# Mutations in a nanobody designed against tartronate semialdehyde reductase

Target, from tartronate semialdehyde reductase of Enterobacteriaceae: MIAAGAETASTAKAIAEQCDVIITMLPNSPHVKEVALGENGIIEGAKPGTVLIDMSSIAPLASREISEALKAKGIDMLDCSGERR

Starting nanobody, numbered sequentially rather than by an antibody scheme: EVQLQASGGGLVQPGGSLRLSCAASGIISAISYMSWYRQAPGKQREVVATILKNGMTVYQDSVEGRFTISRDMAKNTVYLQMNSLKPEDTAVYFCNAFVRTYDYYDYWGQGTQVTVSS

Computed backbone of the complex, before any changes:
């Protein structure tokens, strides 16, 4: 599942180019990793100041990996469990 | 399946440099991105640098400007050039590949020790 909101977007990159808040609710850690950092992922399209809100239950190591990579591009990641990583 | 062979660790004085290498083999085209991680004694494993499929690179704040991740597509090898090394960079360094086929897999190389000490 790509981020909520845009049925017409073909990639997470395309959604990120149009949105400053992105919500992910995906089955597990690998899906969030691919959507965020994979080919045509969020990191390729999002602008500095964008917030990713991940409602998925993902492993702490995966959450930190994604959060660090996005942070390097000015993108904040919030975990729905109430923790910022 | 992807196999990763990491090398290049060692003992170096503060301010010194090392270059780590991670040679990938197997289903290379399925690699989505590759990263270097490190784990210091008593600490959690943390991502240090990542190189995406499109060539974009990202770094942990503490290493930005000192470390450079790069790749040689012909050799299927990713490098981590570590300059201006500090004692806090002491850790076991691991190469990781995130691979997409029908499912998603993380493949890890063996750790290589980097020790920065006077």
């Amino acid at each position: 599942m790509i981020a909520a909101g845009a049925e017409t977007a073909s990639t997470a990159k395309a959604i990120a180019e149009q949105c400053d808040v992105i919500i992910t609710m995906l089955p597990n850690s690998p899906h969030v990793k691919e959507v965020a950092l994979g080919e045509n992922g969020i990191i390729e399209g999002a602008k500095p100041g964008t917030v990713l809100i991940d409602m998925s239950s993902i492993a702490p190591l995966a959450s930190r990996e994604i959060s660090e990579a996005l942070k390097a591009k000015g993108i904040d990641m919030l975990d729905c469990s109430g923790e910022r990583r | 399946e992807v196999q990763l062979q990491a090398s290049g660790g060692g003992l170096v004085q503060p301010g010194g440099s090392l270059r780590l290498s991670c040679a990938a083999s197997g289903i290379i085209s399925a690699i989505s991105y590759m990263s270097w991680y490190r784990q210091a004694p008593g600490k959690q494993r943390e991502v240090v640098a990542t190189i995406l499929k499109n060539g974009m690179t990202v770094y942990q704040d503490s290493v930005e400007g000192r470390f450079t991740i790069s790749r040689d597509m012909a050799k299927n090898t990713v490098y981590l050039q570590m300059n201006s090394l500090k004692p806090e960079d002491t850790a076991v360094y691991f190469c990781n590949a995130f691979v997409r086929t029908y499912d998603y897999y993380d493949y890890w190389g063996q750790g290589t020790q980097v020790t920065v000490s006077s």

All structures and binding effects described here are computed predictions, and none is an experimental measurement.

## Trial 1: N54R/D106E

If N54R/D106E were made in the starting design, binding would be expected to weaken. In CDR2, N54 only grazes target E44, whereas arginine lies against target E39, forms salt bridges with E39 and E44, and hydrogen-bonds to N40. Binder L52 also gains contact with target L37. In CDR3, glutamate at 106 behaves like the aspartate, pairing with target K33 while sitting near the like charge of target E65.

The added contacts do not explain the decline, and neither mutation can be blamed alone. The starting sequence remains the working design.

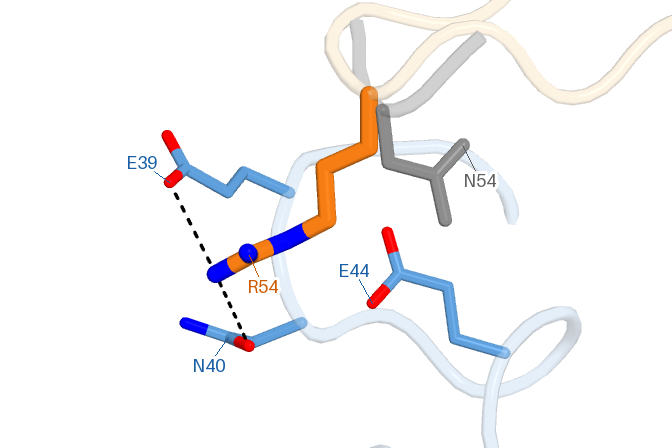
Close-up of N54R, with the old side chain in gray, the new one in orange, and target E39, N40 and E44 in blue. Here and below, any dashes link polar atoms that lie close in one sampled model; the discussion ignores those that don't recur across predictions.

## Trial 2: Y33Q

Swapped into the working design, Y33Q is predicted to impair binding severely. The CDR1 tyrosine rests against target L37 and E65 and hydrogen-bonds to the latter. With glutamine, the nanobody cannot be placed reliably on the target. Glutamine can still donate a hydrogen bond, so the particular shape and reach of tyrosine probably matter. Y33 stays.

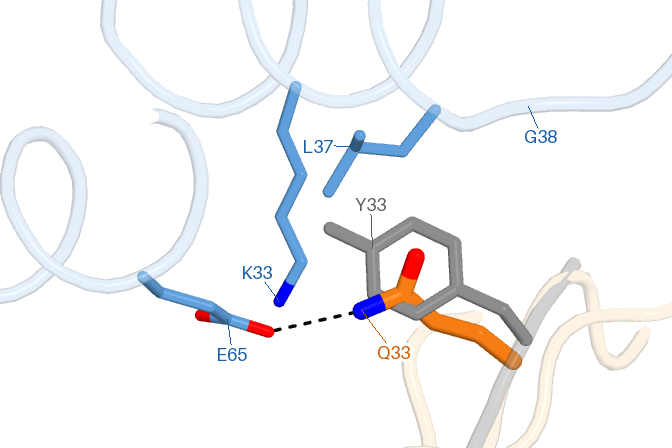
Y33Q with target K33, L37, G38 and E65.

## Trial 3: M56Q

The binder receives M56Q, and the predicted outcome is essentially no change in binding. Methionine in CDR2 lies against target I43 and K73, while glutamine only brushes K73. Nearby, binder K53 settles against target E39. The methionine contacts seem either to be worth little or to be offset by this adjustment. The mutation is not adopted.

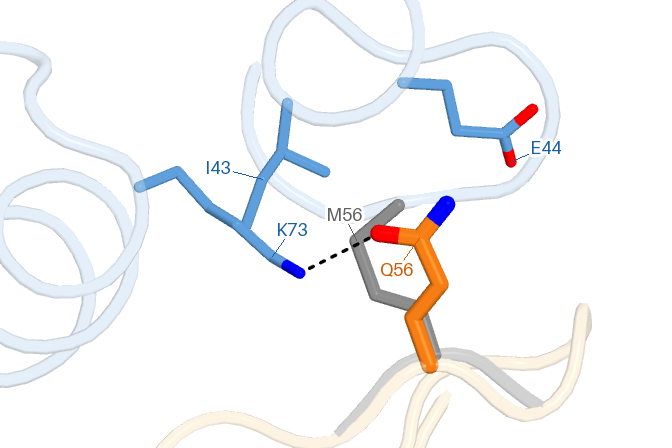
M56Q with target I43, E44 and K73.

## Trial 4: V58I/F98L

Benchmarked against the working design, V58I/F98L ranks higher for predicted binding. In CDR2, V58 touches target A69, A72 and K73, whereas isoleucine touches only A69. In CDR3, leucine at 98 covers the same helical patch as phenylalanine, formed by target P30, K33 and E34.

Elsewhere, binder L52 gains contact with target L37, K53 packs against target E39, and D103 hydrogen-bonds to target H31. Binder D106 is no longer close to the like charge of target E65, although V47 and R100 lose their packing with target E68 and E34, respectively. The pair may let the nanobody sit more comfortably, but this trial cannot divide the credit. Both mutations enter the working design.

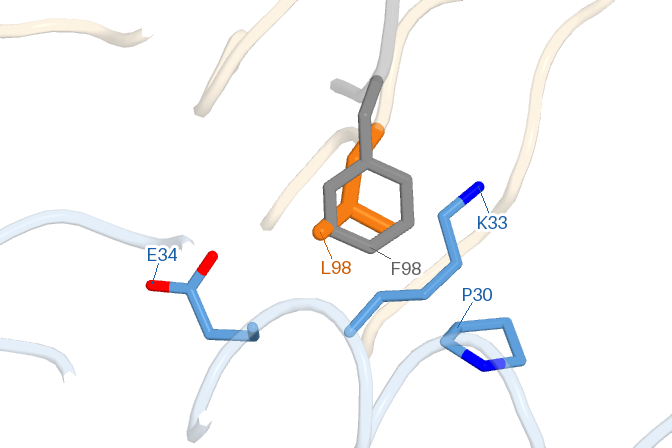
F98L with target P30, K33 and E34.

## Trial 5: S32R/D106F

If S32R/D106F were introduced, binding would be expected to suffer greatly. Beforehand, S32 in CDR1 hydrogen-bonds to target E34, and D106 forms a salt bridge with target K33. The double mutant yields no dependable model of the complex. Phenylalanine cannot supply the charge pair, and arginine needs much more room than serine, so either could contribute. Both are discarded.

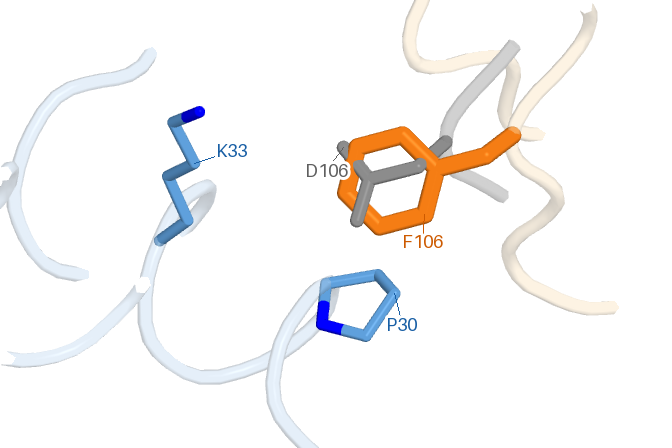
D106F with target P30 and K33.

## Trial 6: M56W

Placed in the working design, M56W boosts predicted binding. Tryptophan preserves the contacts of methionine with target I43 and K73 and extends to E44. Its broad ring plausibly covers the isoleucine together with the aliphatic stems of the two charged residues. That would fit the neutral result with glutamine, since methionine may cover too little of this patch to offer an advantage. W56 is carried forward.

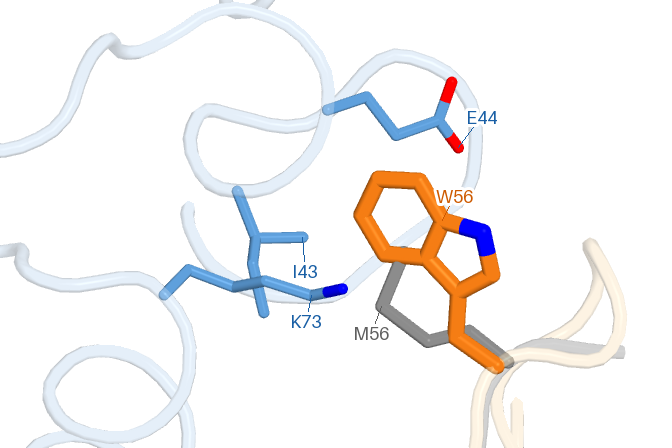
M56W with target I43, E44 and K73.

## Trial 7: T50H

The mutation T50H is made in CDR2, and the computed outcome is a decline in binding. Threonine makes only glancing contact with target E65, and histidine does little more, skimming E65 and A69. Binder Y37 gains packing against target E65, but Y33 loses its hydrogen bond to that residue. Binder L52 and W108 also lose contact with target L37 and L61, respectively. The bulkier ring appears to disturb its neighbours without forming a useful contact itself. T50 is retained.

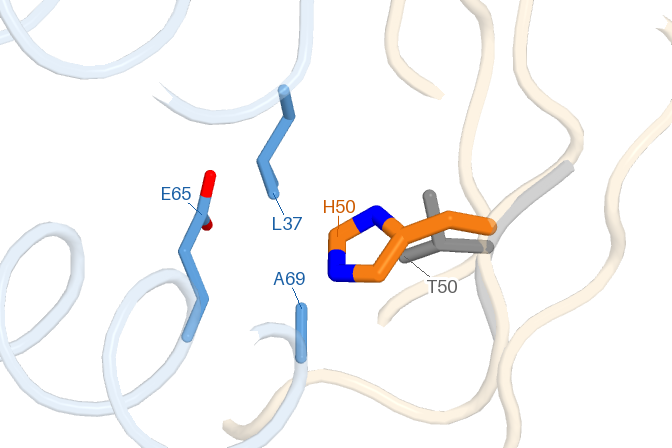
T50H with target L37, E65 and A69.

## Trial 8: D106Y

Compared with the working design, D106Y ranks far lower for predicted binding. Tyrosine lies across target S29, P30 and K33, but the salt bridge to K33 disappears, as does the contact between binder L52 and target L37. Aromatic packing seems a poor substitute for a negative charge beside this lysine. The same loss may have contributed to the S32R/D106F result. The working design keeps D106.

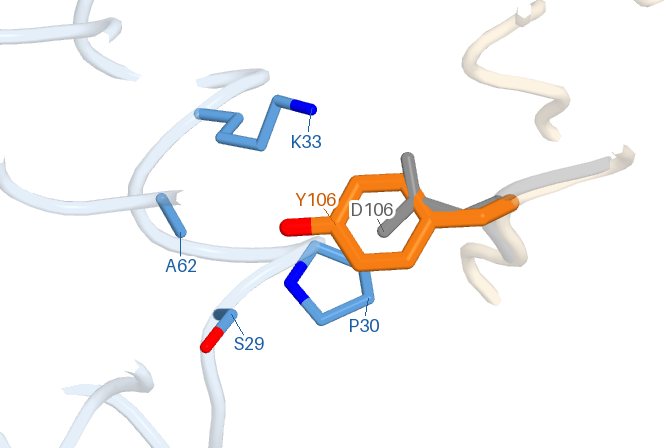
D106Y with target S29, P30, K33 and A62.

## Trial 9: K53R

If K53R were made, predicted binding would be largely untouched. At this CDR2 position, lysine and arginine both lie along E39, in a target loop, and form a salt bridge with it. A long, positively charged side chain appears to serve with either end group. K53 stays in place.

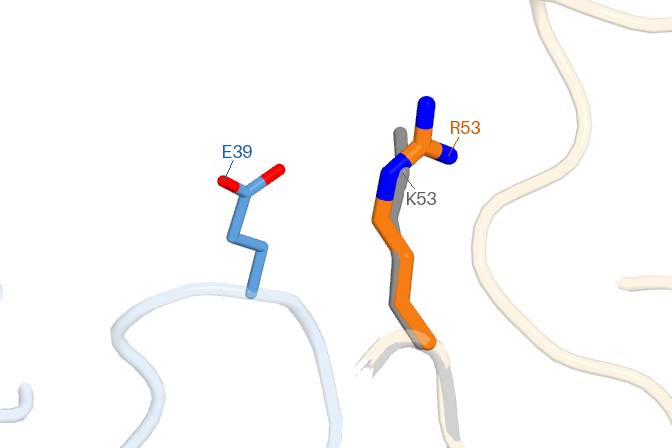
K53R with target E39.

## Trial 10: W56Q

Introduced into the working design, W56Q impairs modelled binding. The packing of tryptophan against target I43, E44 and K73 shrinks to a marginal contact with K73. Glutamine roughly matches methionine in trial 3 but falls short of tryptophan here, which supports the inference that the benefit comes from broad coverage of the patch. W56 is retained.

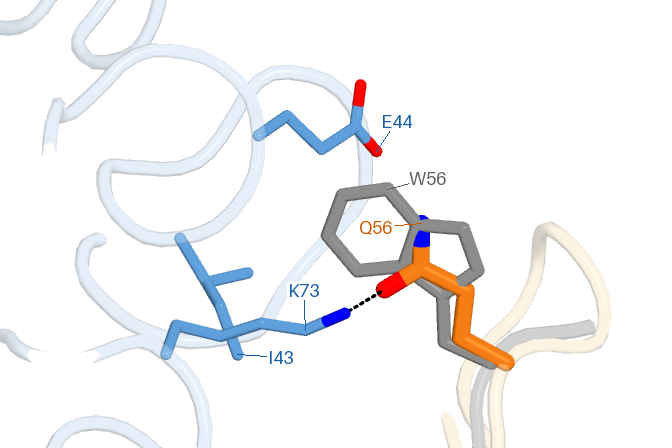
W56Q with target I43, E44 and K73.

## Trial 11: S35P/L52A

The binder is given S35P/L52A, and the predicted outcome is a steep decline in binding. S35 in CDR1 scarcely reaches target E65, while L52 in CDR2 sits against the hydrophobic target residues L37 and I43. No trustworthy bound arrangement emerges for the mutant. Proline removes a backbone hydrogen-bond donor and could distort the local strand, and alanine gives up most of the nonpolar surface of leucine. Their effects cannot be separated, and neither is kept.

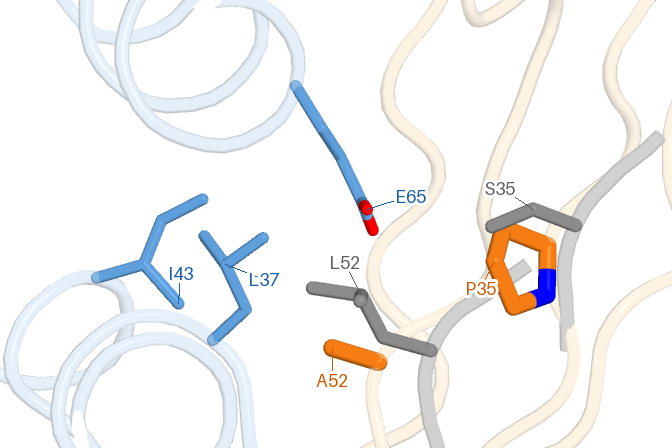
S35P and L52A with target L37, I43 and E65.

## Trial 12: S32R

Set against the working design, S32R ranks lower for computed binding. The serine hydrogen bond to target E34 gives way to packing and a salt bridge with the same residue. These contacts look favorable and do not account for the result, though confining and desolvating a long charged side chain may cost more than the bridge returns. S32 stays.

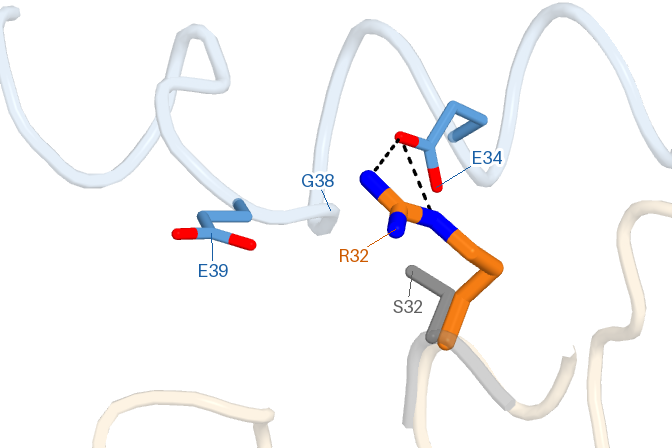
S32R with target E34, G38 and E39.

## Trial 13: Y33W

If Y33W were made, binding would be expected to be badly compromised. In the working design, binder Y33 contacts target K33 and L37 and hydrogen-bonds to target E65. With tryptophan, the position of the nanobody becomes too uncertain to assign contacts. Since glutamine also fares very poorly, neither polarity nor aromatic bulk seems sufficient. The site probably suits a single ring tipped with a hydroxyl, and Y33 is kept.

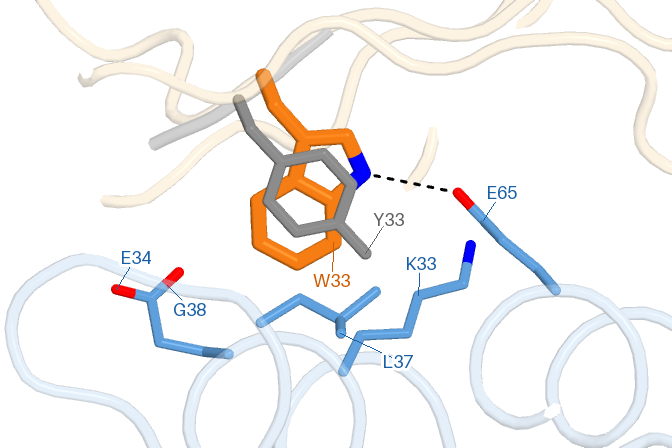
Y33W with target K33, E34, L37, G38 and E65.

## Trial 14: Y104L

Substituted into the working design, Y104L is predicted to strengthen binding. Both side chains at this CDR3 position rest on target P30, H31 and E34, so the gain is not explained by new partners. The more compact leucine may simply fit this helical surface better. L104 joins the working design.

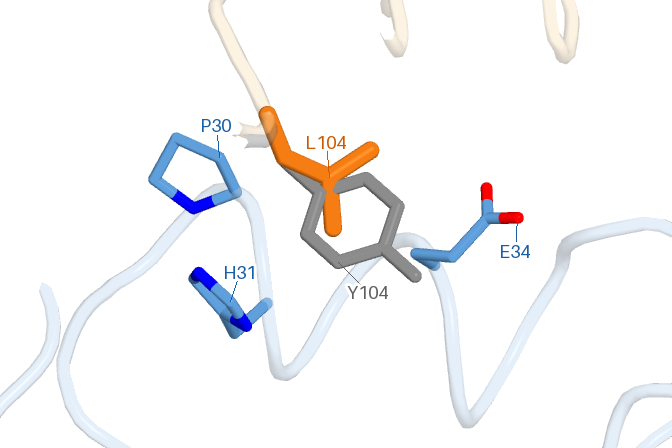
Y104L with target P30, H31 and E34.

## Trial 15: D103Q

The mutation D103Q is made in CDR3, with no appreciable change in predicted binding. Aspartate hydrogen-bonds to target H31, whereas glutamine has no persistent contact with the target. That bond apparently contributes little, perhaps because water can satisfy the same groups. The working design retains D103.

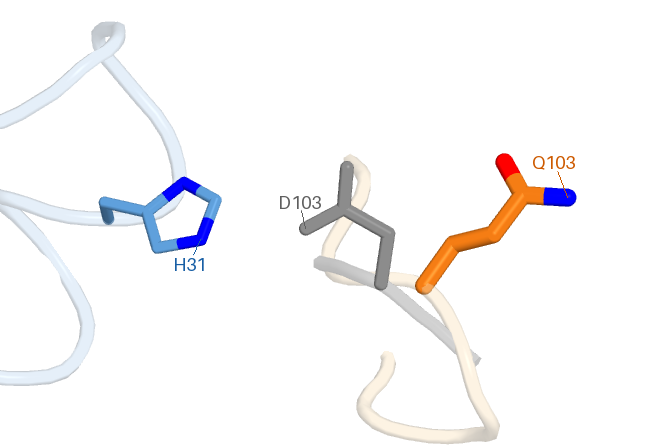
D103Q with target H31.

## Trial 16: L98F

Benchmarked against the working design, the reversion L98F ranks lower for predicted binding. Phenylalanine touches target P30, K33 and E34 just as leucine does, but other contacts fall away. Binder Y33 no longer packs against target K33, W56 leaves target I43, and D103 loses its hydrogen bond to target H31.

The larger ring may shift how the whole nanobody sits. This trial isolates a benefit of leucine at 98 in the current background, while the separate effect of V58I remains unknown. L98 is kept.

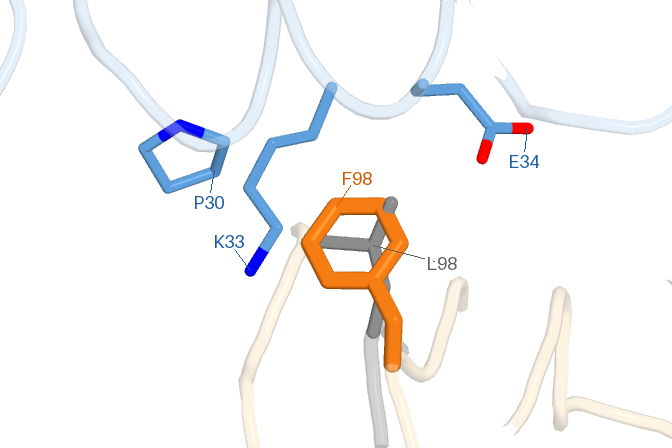
L98F with target P30, K33 and E34.

## Final design: M56W/V58I/F98L/Y104L

The best design overall has the sequence: EVQLQASGGGLVQPGGSLRLSCAASGIISAISYMSWYRQAPGKQREVVATILKNGWTIYQDSVEGRFTISRDMAKNTVYLQMNSLKPEDTAVYFCNALVRTYDLYDYWGQGTQVTVSS

It ranks far above the starting nanobody for predicted binding, and its interface is modelled with moderate confidence.

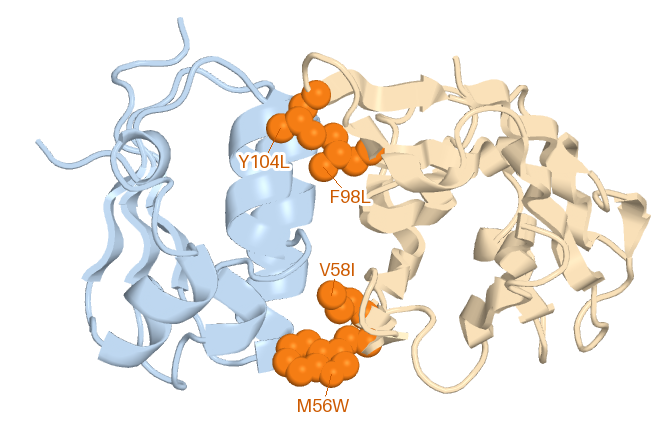
The whole final complex, with the target in pale blue, the binder in pale orange, and side chains that differ from the start as orange spheres.

## What the predictions favor against this target

On the target helix bearing P30, H31, K33 and E34, the predictions favor leucine over the original aromatic residues at binder positions 98 and 104. The patch formed by target I43, E44 and K73 instead rewards a broad ring, with tryptophan at binder position 56 outperforming methionine and glutamine. Binder L52 and I58 add nonpolar contacts, although neither is tested alone. Framework residues Y37, R45, V47 and W108 meet target L61 or E65 and are never varied.

Among the binder's polar contacts, the predictions favor tyrosine at 33 to span target K33, L37 and E65, aspartate at 106 to pair with target K33, and a small serine at 32 beside target E34. Either lysine or arginine serves at 53 opposite target E39, and the hydrogen bond from D103 appears dispensable.

The binder changes to avoid are glutamine or tryptophan at 33, an aromatic residue in place of D106, arginine at 32 and histidine at 50, along with the pairs S35P/L52A and N54R/D106E. Although this target surface is rich in glutamate, the variants that add salt bridges to it rank lower, and the predicted gains all come from adjusting the size and shape of hydrophobic side chains.